# Substitutions in an antibody Fv directed at a Nitrospinota DUF2325 domain-containing protein

Target, the DUF2325 domain-containing protein (possibly one domain of it): MSVAIIGGLDRLKRSYERECRNRGFDARVFSQRIPNMARRMDGVNRILIFTGTVAHPMVTEAVRVAKENNIPVDRCHSSSISALKRCLSGLI

Starting Fv: VH: QVQLLQGGAGLLKPSETLSLTCAVYGGSLDDYFWSWIRQPPGKGLEWIGEIFGGILTDYNPSLESRISISVDTSKNQVFLRVRFVTAADTAVYFCSGIMYSGPYQIKDDIWGQGTMVTVSS VL: DIVMTQSPLSLPVTPGEPASISCRSSQSLVDSNGINFLVWYLQKPGQAPHLLIYLASNRFSGVPGRFSGSGSGTDFTLKISRVEVEDVGVYYCMQLLQGPLTFGQGTKLEIK

A model of the two together, with the target as the first chain:
């Protein structure tokens, strides 16, 4: 199961990946906008957005991809590892 | 051609809940980041929070415990609630929306007329 | 929180003369793609703010050509090449990089 994580802190990128892996998720972390983010989300099953640490263009692109591919979008109100753990526990 | 019309109560007593509405005419809610911004009399602007896609909220941490921003898509309206108001919440409250046409292109930036909210001391 | 600091806070000008407003952020507003997440608003007396410049240097639709924005990183400038009477009001810079979105204190432009 693949999850795309949108936003958050660059210095925590590897920690986000590790926490997802520990829970059986294959994580793709987009802490900065890069060209063609949509193509890098191929095969993603869930999108999780750190709404406080994300720029608007990243949000709009992620939501567009989600709509086009019927991917569930969830928000995570904090970009800390503790918040990510709670948000991941809410996923099936 | 999108227009915003604000409504809601303007005079409150301390501890009451502030409820404001922003009716959106001529556009879809889904394409805009809807924000609430306030301005105390004679002072600058303070961002309260925003909502995108009906569920993606981000709140000013200084107010987060007391506020909620939501939408009603059937009525094409955006809402702000602020619980436990005090005199410090006295301000003009604006709703606004930003729509992007590309990742680095703003197509629309619209503001409501503002609603004066007075909390008695 | 990213703190936005404007100078001057009061700017009396004579019509026809240039004006310049500085905005400084407590941390860089540039993203990994070189885009500066700073905007400029004008609030005319009795009105809601309206957008002038977005992403540091792009003039919003309908904004007169006498308005220009420049700068990068932490230092930004709004310039009015020839001030007109209708330009009076309070100018705000605002960062859009991350929450909470924050404004400068405002610069009140007045005709002297």
């Amino acid at each position: 199961m693949s999850v795309a994580i949108i936003g958050g802190l660059d210095r925590l990128k590897r920690s986000y990946e590790r926490e997802c892996r520990n829970r059986g998720f294959d994580a793709r972390v987009f802490s900065q906008r890069i060209p063609n983010m949509a193509r890098r989300m191929d095969g993603v099953n869930r999108i999780l957005i750190f709404t406080g640490t994300v720029a608007h263009p990243m949000v709009t692109e992620a939501v567009r991809v989600a709509k086009e591919n019927n991917i569930p979008v969830d928000r995570c109100h904090s970009s800390s590892i503790s918040a990510l753990k709670r948000c991941l526990s809410g996923l099936i | 051609q999108v227009q915003l019309l604000q409504g809601g109560a303007g005079l409150l007593k301390p501890s009451e809940t502030l409820s404001l509405t922003c009716a959106v005419y001529g556009g879809s809610l889904d394409d805009y980041f809807w924000s609430w911004i306030r301005q105390p009399p004679g002072k600058g602007l303070e961002w309260i929070g925003e909502i995108f896609g009906g569920i993606l909220t981000d709140y000013n941490p200084s107010l987060e415990s007391r506020i909620s921003i939501s939408v009603d898509t059937s009525k094409n309206q955006v809402f702000l609630r602020v619980r436990f108001v005090t005199a410090a919440d006295t301000a003009v409250y604006f709703c606004s929306g930003i729509m992007y046409s590309g990742p680095y292109q703003i197509k629309d930036d619209i503001w409501g007329q503002g609603t004066m909210v007075t909390v008695s001391s | 929180d990213i703190v936005m600091t404007q100078s001057p806070l009061s700017l009396p000008v004579t019509p026809g003369e240039p004006a310049s407003i500085s905005c400084r952020s407590s941390q860089s507003l540039v993203d990994s793609n070189g885009i500066n997440f700073l905007v400029w608003y004008l609030q005319k007396p009795g009105q809601a703010p309206h957008l002038l410049i977005y992403l540091a240097s792009n003039r919003f639709s309908g904004v007169p050509g006498r308005f220009s924005g420049s700068g990068s990183g932490t230092d930004f400038t709004l310039k009015i090449s020839r001030v007109e009477v209708e330009d009076v009001g309070v100018y705000y810079c605002m960062q859009l990089l991350q929450g909470p979105l924050t404004f400068g204190q405002g610069t009140k432009l007045e005709i002297k």

Residues are numbered sequentially along each chain. Binder residues carry VH or VL, and all others belong to the target. Every structure and outcome described here came from prediction, not from experiment.

The starting site centred on a target helix. VH E50 and VH Y100 hydrogen-bonded to H56, while VH F33 and VH F52 together covered H56, V59, T60 and V63. CDR-H2 also reached I49, T51 and R75, and VL met the loop residues Q32, R33, G52 and A55. Each trial modified the best design so far, called the parent.

## The VL loops

Trial 1 made VL L97K in CDR-L3, where the leucine had only grazed V54 and A55. Swapped into the parent, the substitution was predicted to impair binding and was dropped. The lysine formed a salt bridge with D10 and a backbone hydrogen bond with R11, but the binder shifted, and VH lost packing against I49, T51 and T60. The new polar contacts probably did not repay that loss.

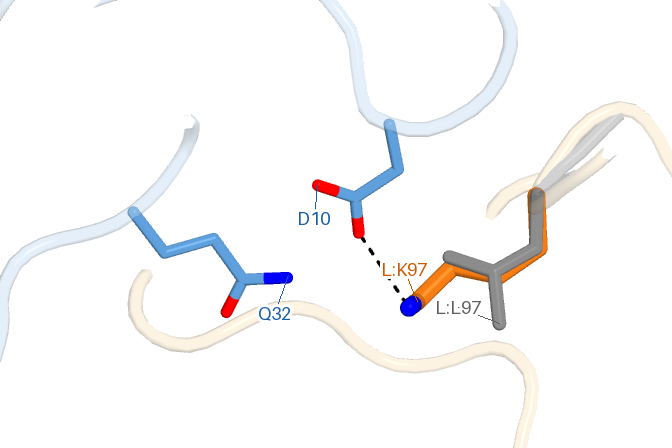
VL L97K near target D10 and Q32, with the old binder laid onto the new pose (old side chain gray, new one orange, target residues blue). In every panel, a dashed line is a polar contact in that particular model; the text counts only contacts that most of the models share.

Trial 2 made VL S32N in CDR-L1, where the serine had rested against Q32. In the model, the binder appeared about as good at binding as before, and the parent was retained. Asparagine kept the Q32 contact and apparently added little, while VH T57 lost its backbone hydrogen bond to T51.

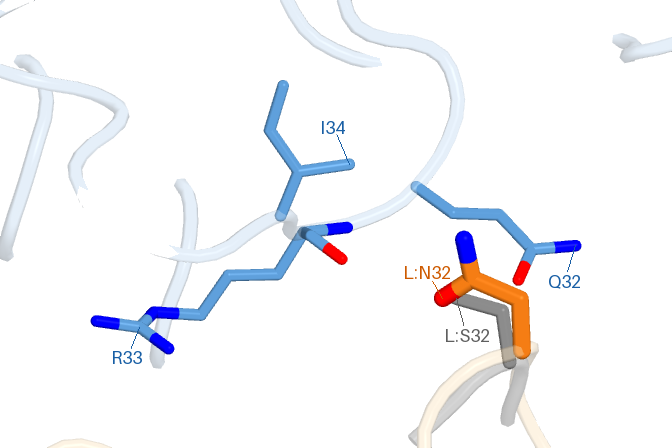
VL S32N with target Q32, R33 and I34.

## CDR-H1 and CDR-H2 along the helix and strands

Trial 3 introduced VH L56V, shortening a CDR-H2 leucine that lay against I49 and T51. The variant looked level with the parent in predicted binding and was not kept. Valine touched I49 and V59, and neighbouring residues gained contacts with K67 and V73, but the hydrogen bond to T51 disappeared. These exchanges may have roughly cancelled.

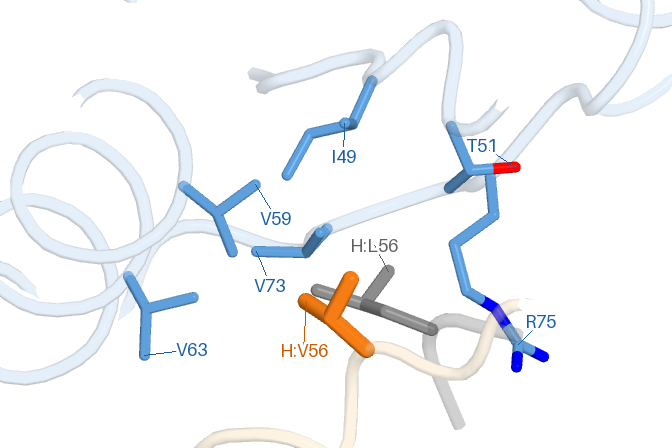
VH L56V among target I49, T51, V59, V63, V73 and R75.

Trial 4 combined VH F52Y + VH I55V. The phenylalanine had covered V59, T60 and V63, and the isoleucine had made a backbone hydrogen bond to R75. The pair left modelled binding essentially unchanged, so the parent stood. Tyrosine preserved the helix contacts, suggesting that either ring fitted there. Valine only brushed R75, and VH L56 came away from T51.

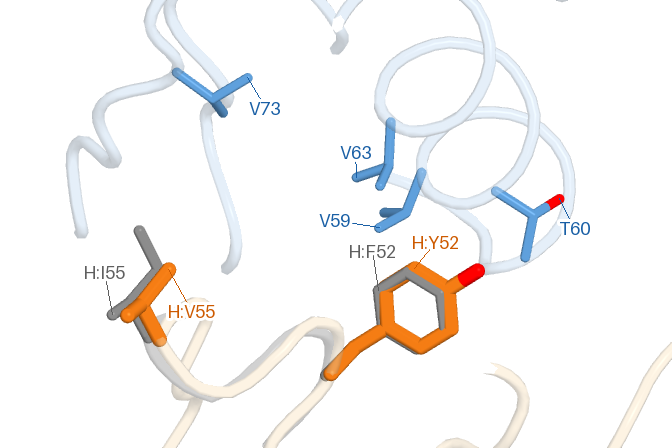
VH F52Y + VH I55V with target V59, T60, V63 and V73.

Trial 5 made VH F33P, removing the CDR-H1 ring that sat against H56, V59 and T60. As a result, much of the predicted affinity was lost, and the substitution was rejected. The binder could not be placed reliably on the target. Proline probably could not fill the space left by the aromatic ring, and may also have distorted the loop.

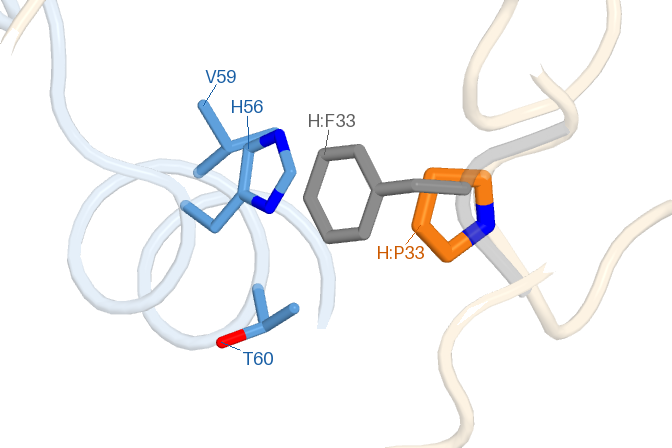
VH F33P laid onto the earlier design's pose, with target H56, V59 and T60.

## Around target R33 and H56

Trial 6 paired VL F37D + VL L101K. The CDR-L1 phenylalanine had lain against A55 and P57, while the CDR-L3 leucine scarcely reached H56. Together, the substitutions were predicted to boost binding, and both entered the parent. VL D37 formed a salt bridge with R33, whereas VL K101 remained marginal to H56. CDR-H3 gained contacts with R33 and P57, although VH packing against I49, T51 and T60 was lost. Pairing an acid with the arginine plausibly helped, but neither substitution was tested alone.

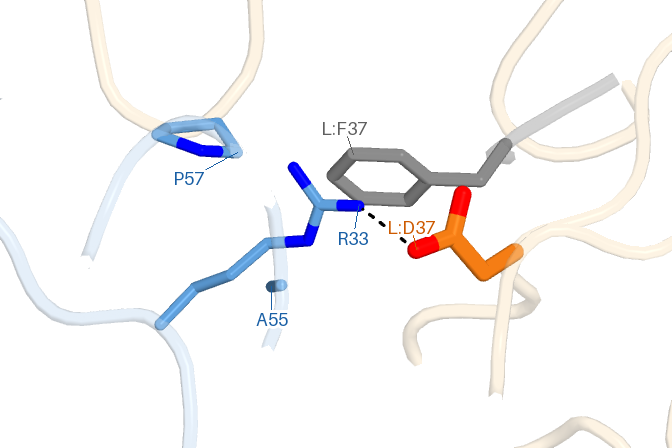
VL F37D with target R33, A55 and P57.

Trial 7 tested VH D30E + VH Y104E. The CDR-H1 aspartate had hardly touched K67, and the CDR-H3 tyrosine had leaned on R33. In the model, the pair left the binder worse at binding, and it was discarded. VH E30 bridged to K67 and VL D31 to R33, but VH E104 nearly lost contact with R33. Tyrosine packing may have been worth more than the added salt bridges, which cost desolvation, though the two substitutions were not separated.

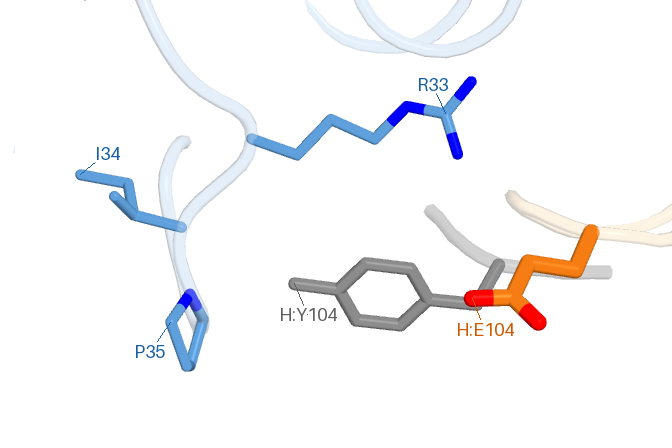
VH Y104E with target R33, I34 and P35.

Trial 8 made VL D37E, lengthening the acid that paired with R33. The prediction marked this variant as a step backward, so aspartate stayed. Glutamate lost the salt bridge and merely skimmed A55. VH P103 and VH Y104 also lost their R33 contacts, although packing against I49, T51 and T60 returned. Because the charge was unchanged, side-chain length seemed to matter here.

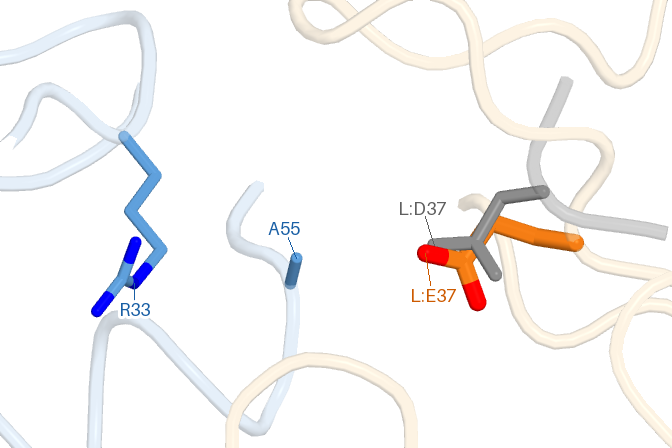
VL D37E with target R33 and A55.

Trial 9 made VH F33Y, adding a hydroxyl to the ring that now contacted H56 and V59. This rendered computed binding far weaker, and phenylalanine was retained. Tyrosine stayed against H56 and hydrogen-bonded to it, but no longer covered V59, and hydrogen bonds to R75 and Q32 were lost elsewhere. Accommodating the hydroxyl may have displaced a closely fitted ring.

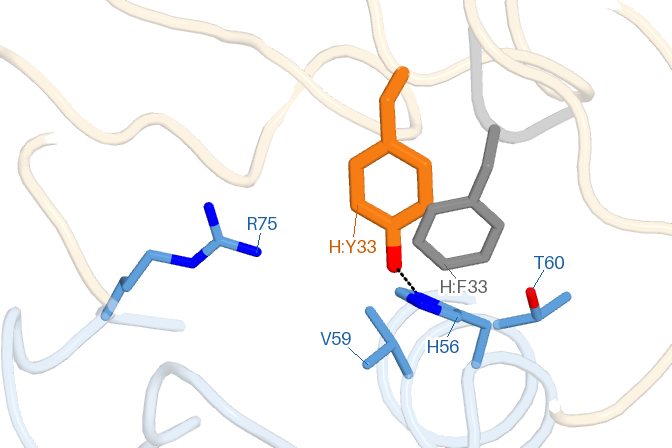
VH F33Y with target H56, V59, T60 and R75.

Trial 10 introduced VH P103M in CDR-H3, where proline had touched I34 and made a backbone hydrogen bond to R33. Predicted affinity was gained as a result, and the variant became the parent. Methionine kept the hydrogen bond and nestled against R33, M37, P57, M58 and E61, while VL D31 and VL I35 gained contacts with Q32 and R33, respectively. The long, flexible side chain probably filled a partly hydrophobic patch beyond proline's reach.

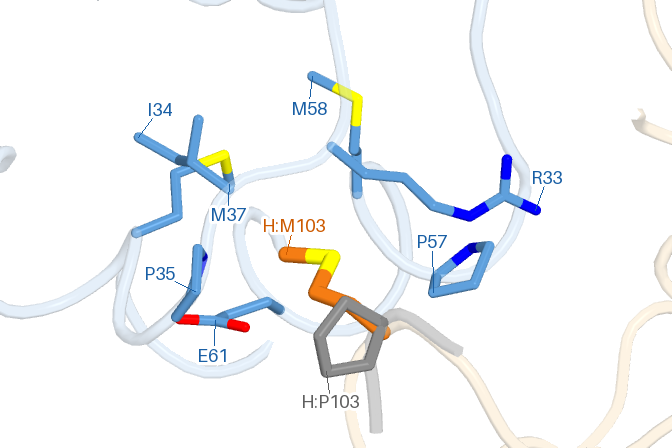
VH P103M with target R33, I34, M37, P57, M58 and E61.

## The helix face from H56 to V63

Trial 11 combined VH F33T + VH Y104N, replacing one ring that lay against H56 and V59 and another against R33. Placed in the parent, the pair was predicted to impair binding severely and was dropped. No dependable pose emerged. Small polar residues probably could not replace the aromatic packing, but the share of each substitution remained unknown.

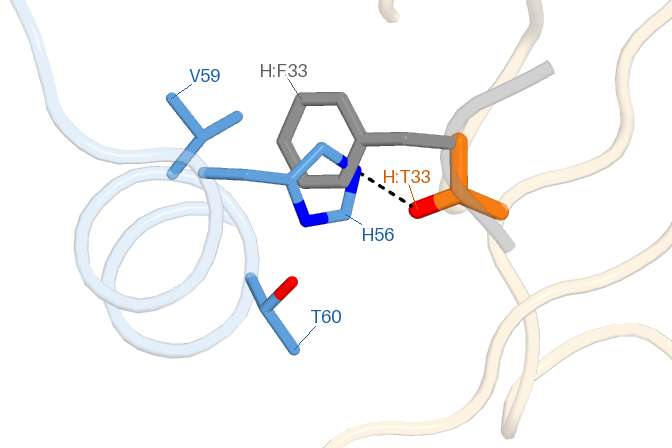
VH F33T with target H56, V59 and T60.

Trial 12 made VH F33H alone, at the same contact with H56 and V59. In the model, binding appeared far worse, and the parent was kept. With no reliable pose, the contacts could not be assessed. Histidine is smaller and more polar than phenylalanine, and taken with the proline, tyrosine and threonine variants, it suggested that this position depended on both shape and hydrophobicity.

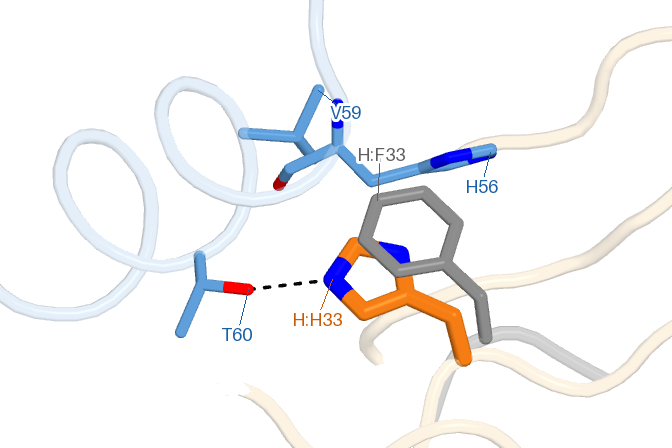
VH F33H with target H56, V59 and T60.

Trial 13 made VH F52L, exchanging the ring that spanned V59, T60 and V63. The variant looked like a large setback in predicted binding and was rejected. Leucine only grazed V59. Contacts from VH I55 to R75 and from VL I35 to R33 were lost, though others formed with T51 and D10. Since tyrosine had preserved the helix contacts, a broad ring seemed more important than hydrophobicity alone.

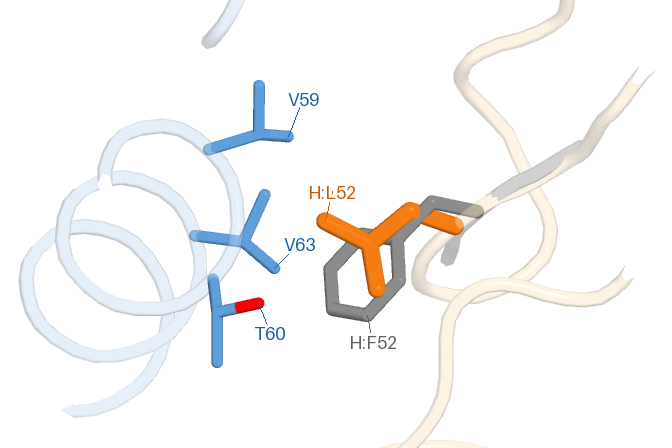
VH F52L with target V59, T60 and V63.

## CDR-H2 and CDR-L2 at the flanks

Trial 14 introduced VH I55Y, where isoleucine had contributed a backbone hydrogen bond to R75. The substitution strengthened modelled binding and was carried forward. Tyrosine retained that bond and added packing against V73, while VL S32 gained a backbone hydrogen bond to Q32. The larger side chain probably covered nonpolar strand surface that isoleucine had left open in the parent.

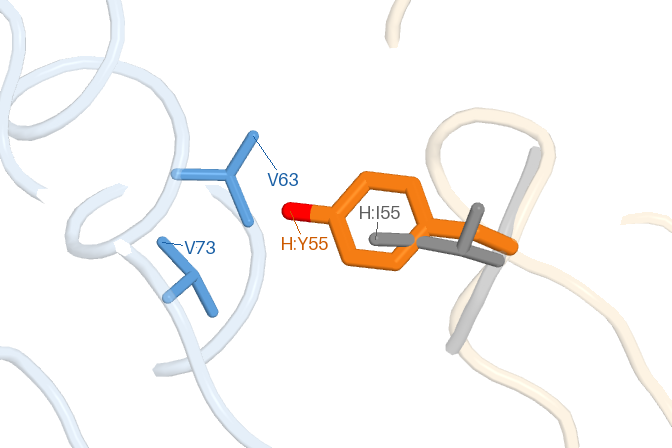
VH I55Y with target V63 and V73.

Trial 15 made VL L55Y in CDR-L2, where leucine had made only glancing contact with R33. As a result, predicted affinity was lost, and the parent was retained. Tyrosine hydrogen-bonded to R33, and VL D31 traded its Q32 contact for a salt bridge with R33. These contacts did not clearly explain the decline.

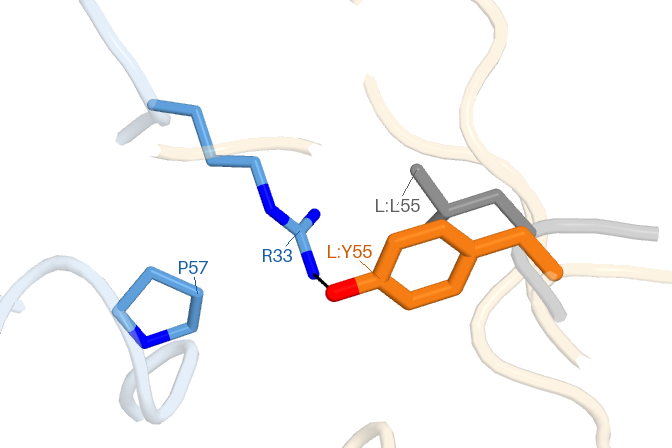
VL L55Y with target R33 and P57.

## The interface as a whole

The best design carried VH I55Y + VH P103M + VL F37D + VL L101K. It was predicted to bind far better than the starting Fv, and its interface was modelled with confidence.

Its sequence: VH: QVQLLQGGAGLLKPSETLSLTCAVYGGSLDDYFWSWIRQPPGKGLEWIGEIFGGYLTDYNPSLESRISISVDTSKNQVFLRVRFVTAADTAVYFCSGIMYSGMYQIKDDIWGQGTMVTVSS VL: DIVMTQSPLSLPVTPGEPASISCRSSQSLVDSNGINDLVWYLQKPGQAPHLLIYLASNRFSGVPGRFSGSGSGTDFTLKISRVEVEDVGVYYCMQLLQGPKTFGQGTKLEIK

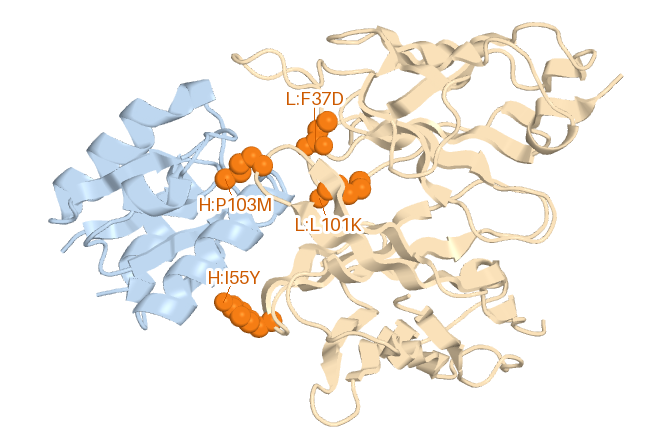
The whole final complex, with the target pale blue, the binder pale orange and the side chains that differ from the start as orange spheres.

The predictions favored aromatic cover on the helix face at H56, V59, T60 and V63. Phenylalanine was preferred to every alternative tried at VH 33, and VH 52 suited phenylalanine or, apparently, tyrosine. Hydrogen bonds from VH E50 and VH Y100 to H56, VH T57 to R75 and VL G99 to G52 were present in both the starting and best designs, although those positions were never varied.

Around R33, the predictions favored a short acid at VL 37 (introduced alongside VL K101), methionine at VH 103 reaching toward M37, P57 and M58, and probably tyrosine at VH 104. On the strand side, they favored tyrosine at VH 55 against V73.

They disfavored smaller or more polar residues at VH 33, leucine at VH 52, a longer acid at VL 37, lysine at VL 97 and tyrosine at VL 55. An added salt bridge or hydrogen bond was by itself a poor guide, since several variants gained one and still lost predicted affinity. The favored designs extended the interface while keeping VH F33 and VH F52 seated on the helix.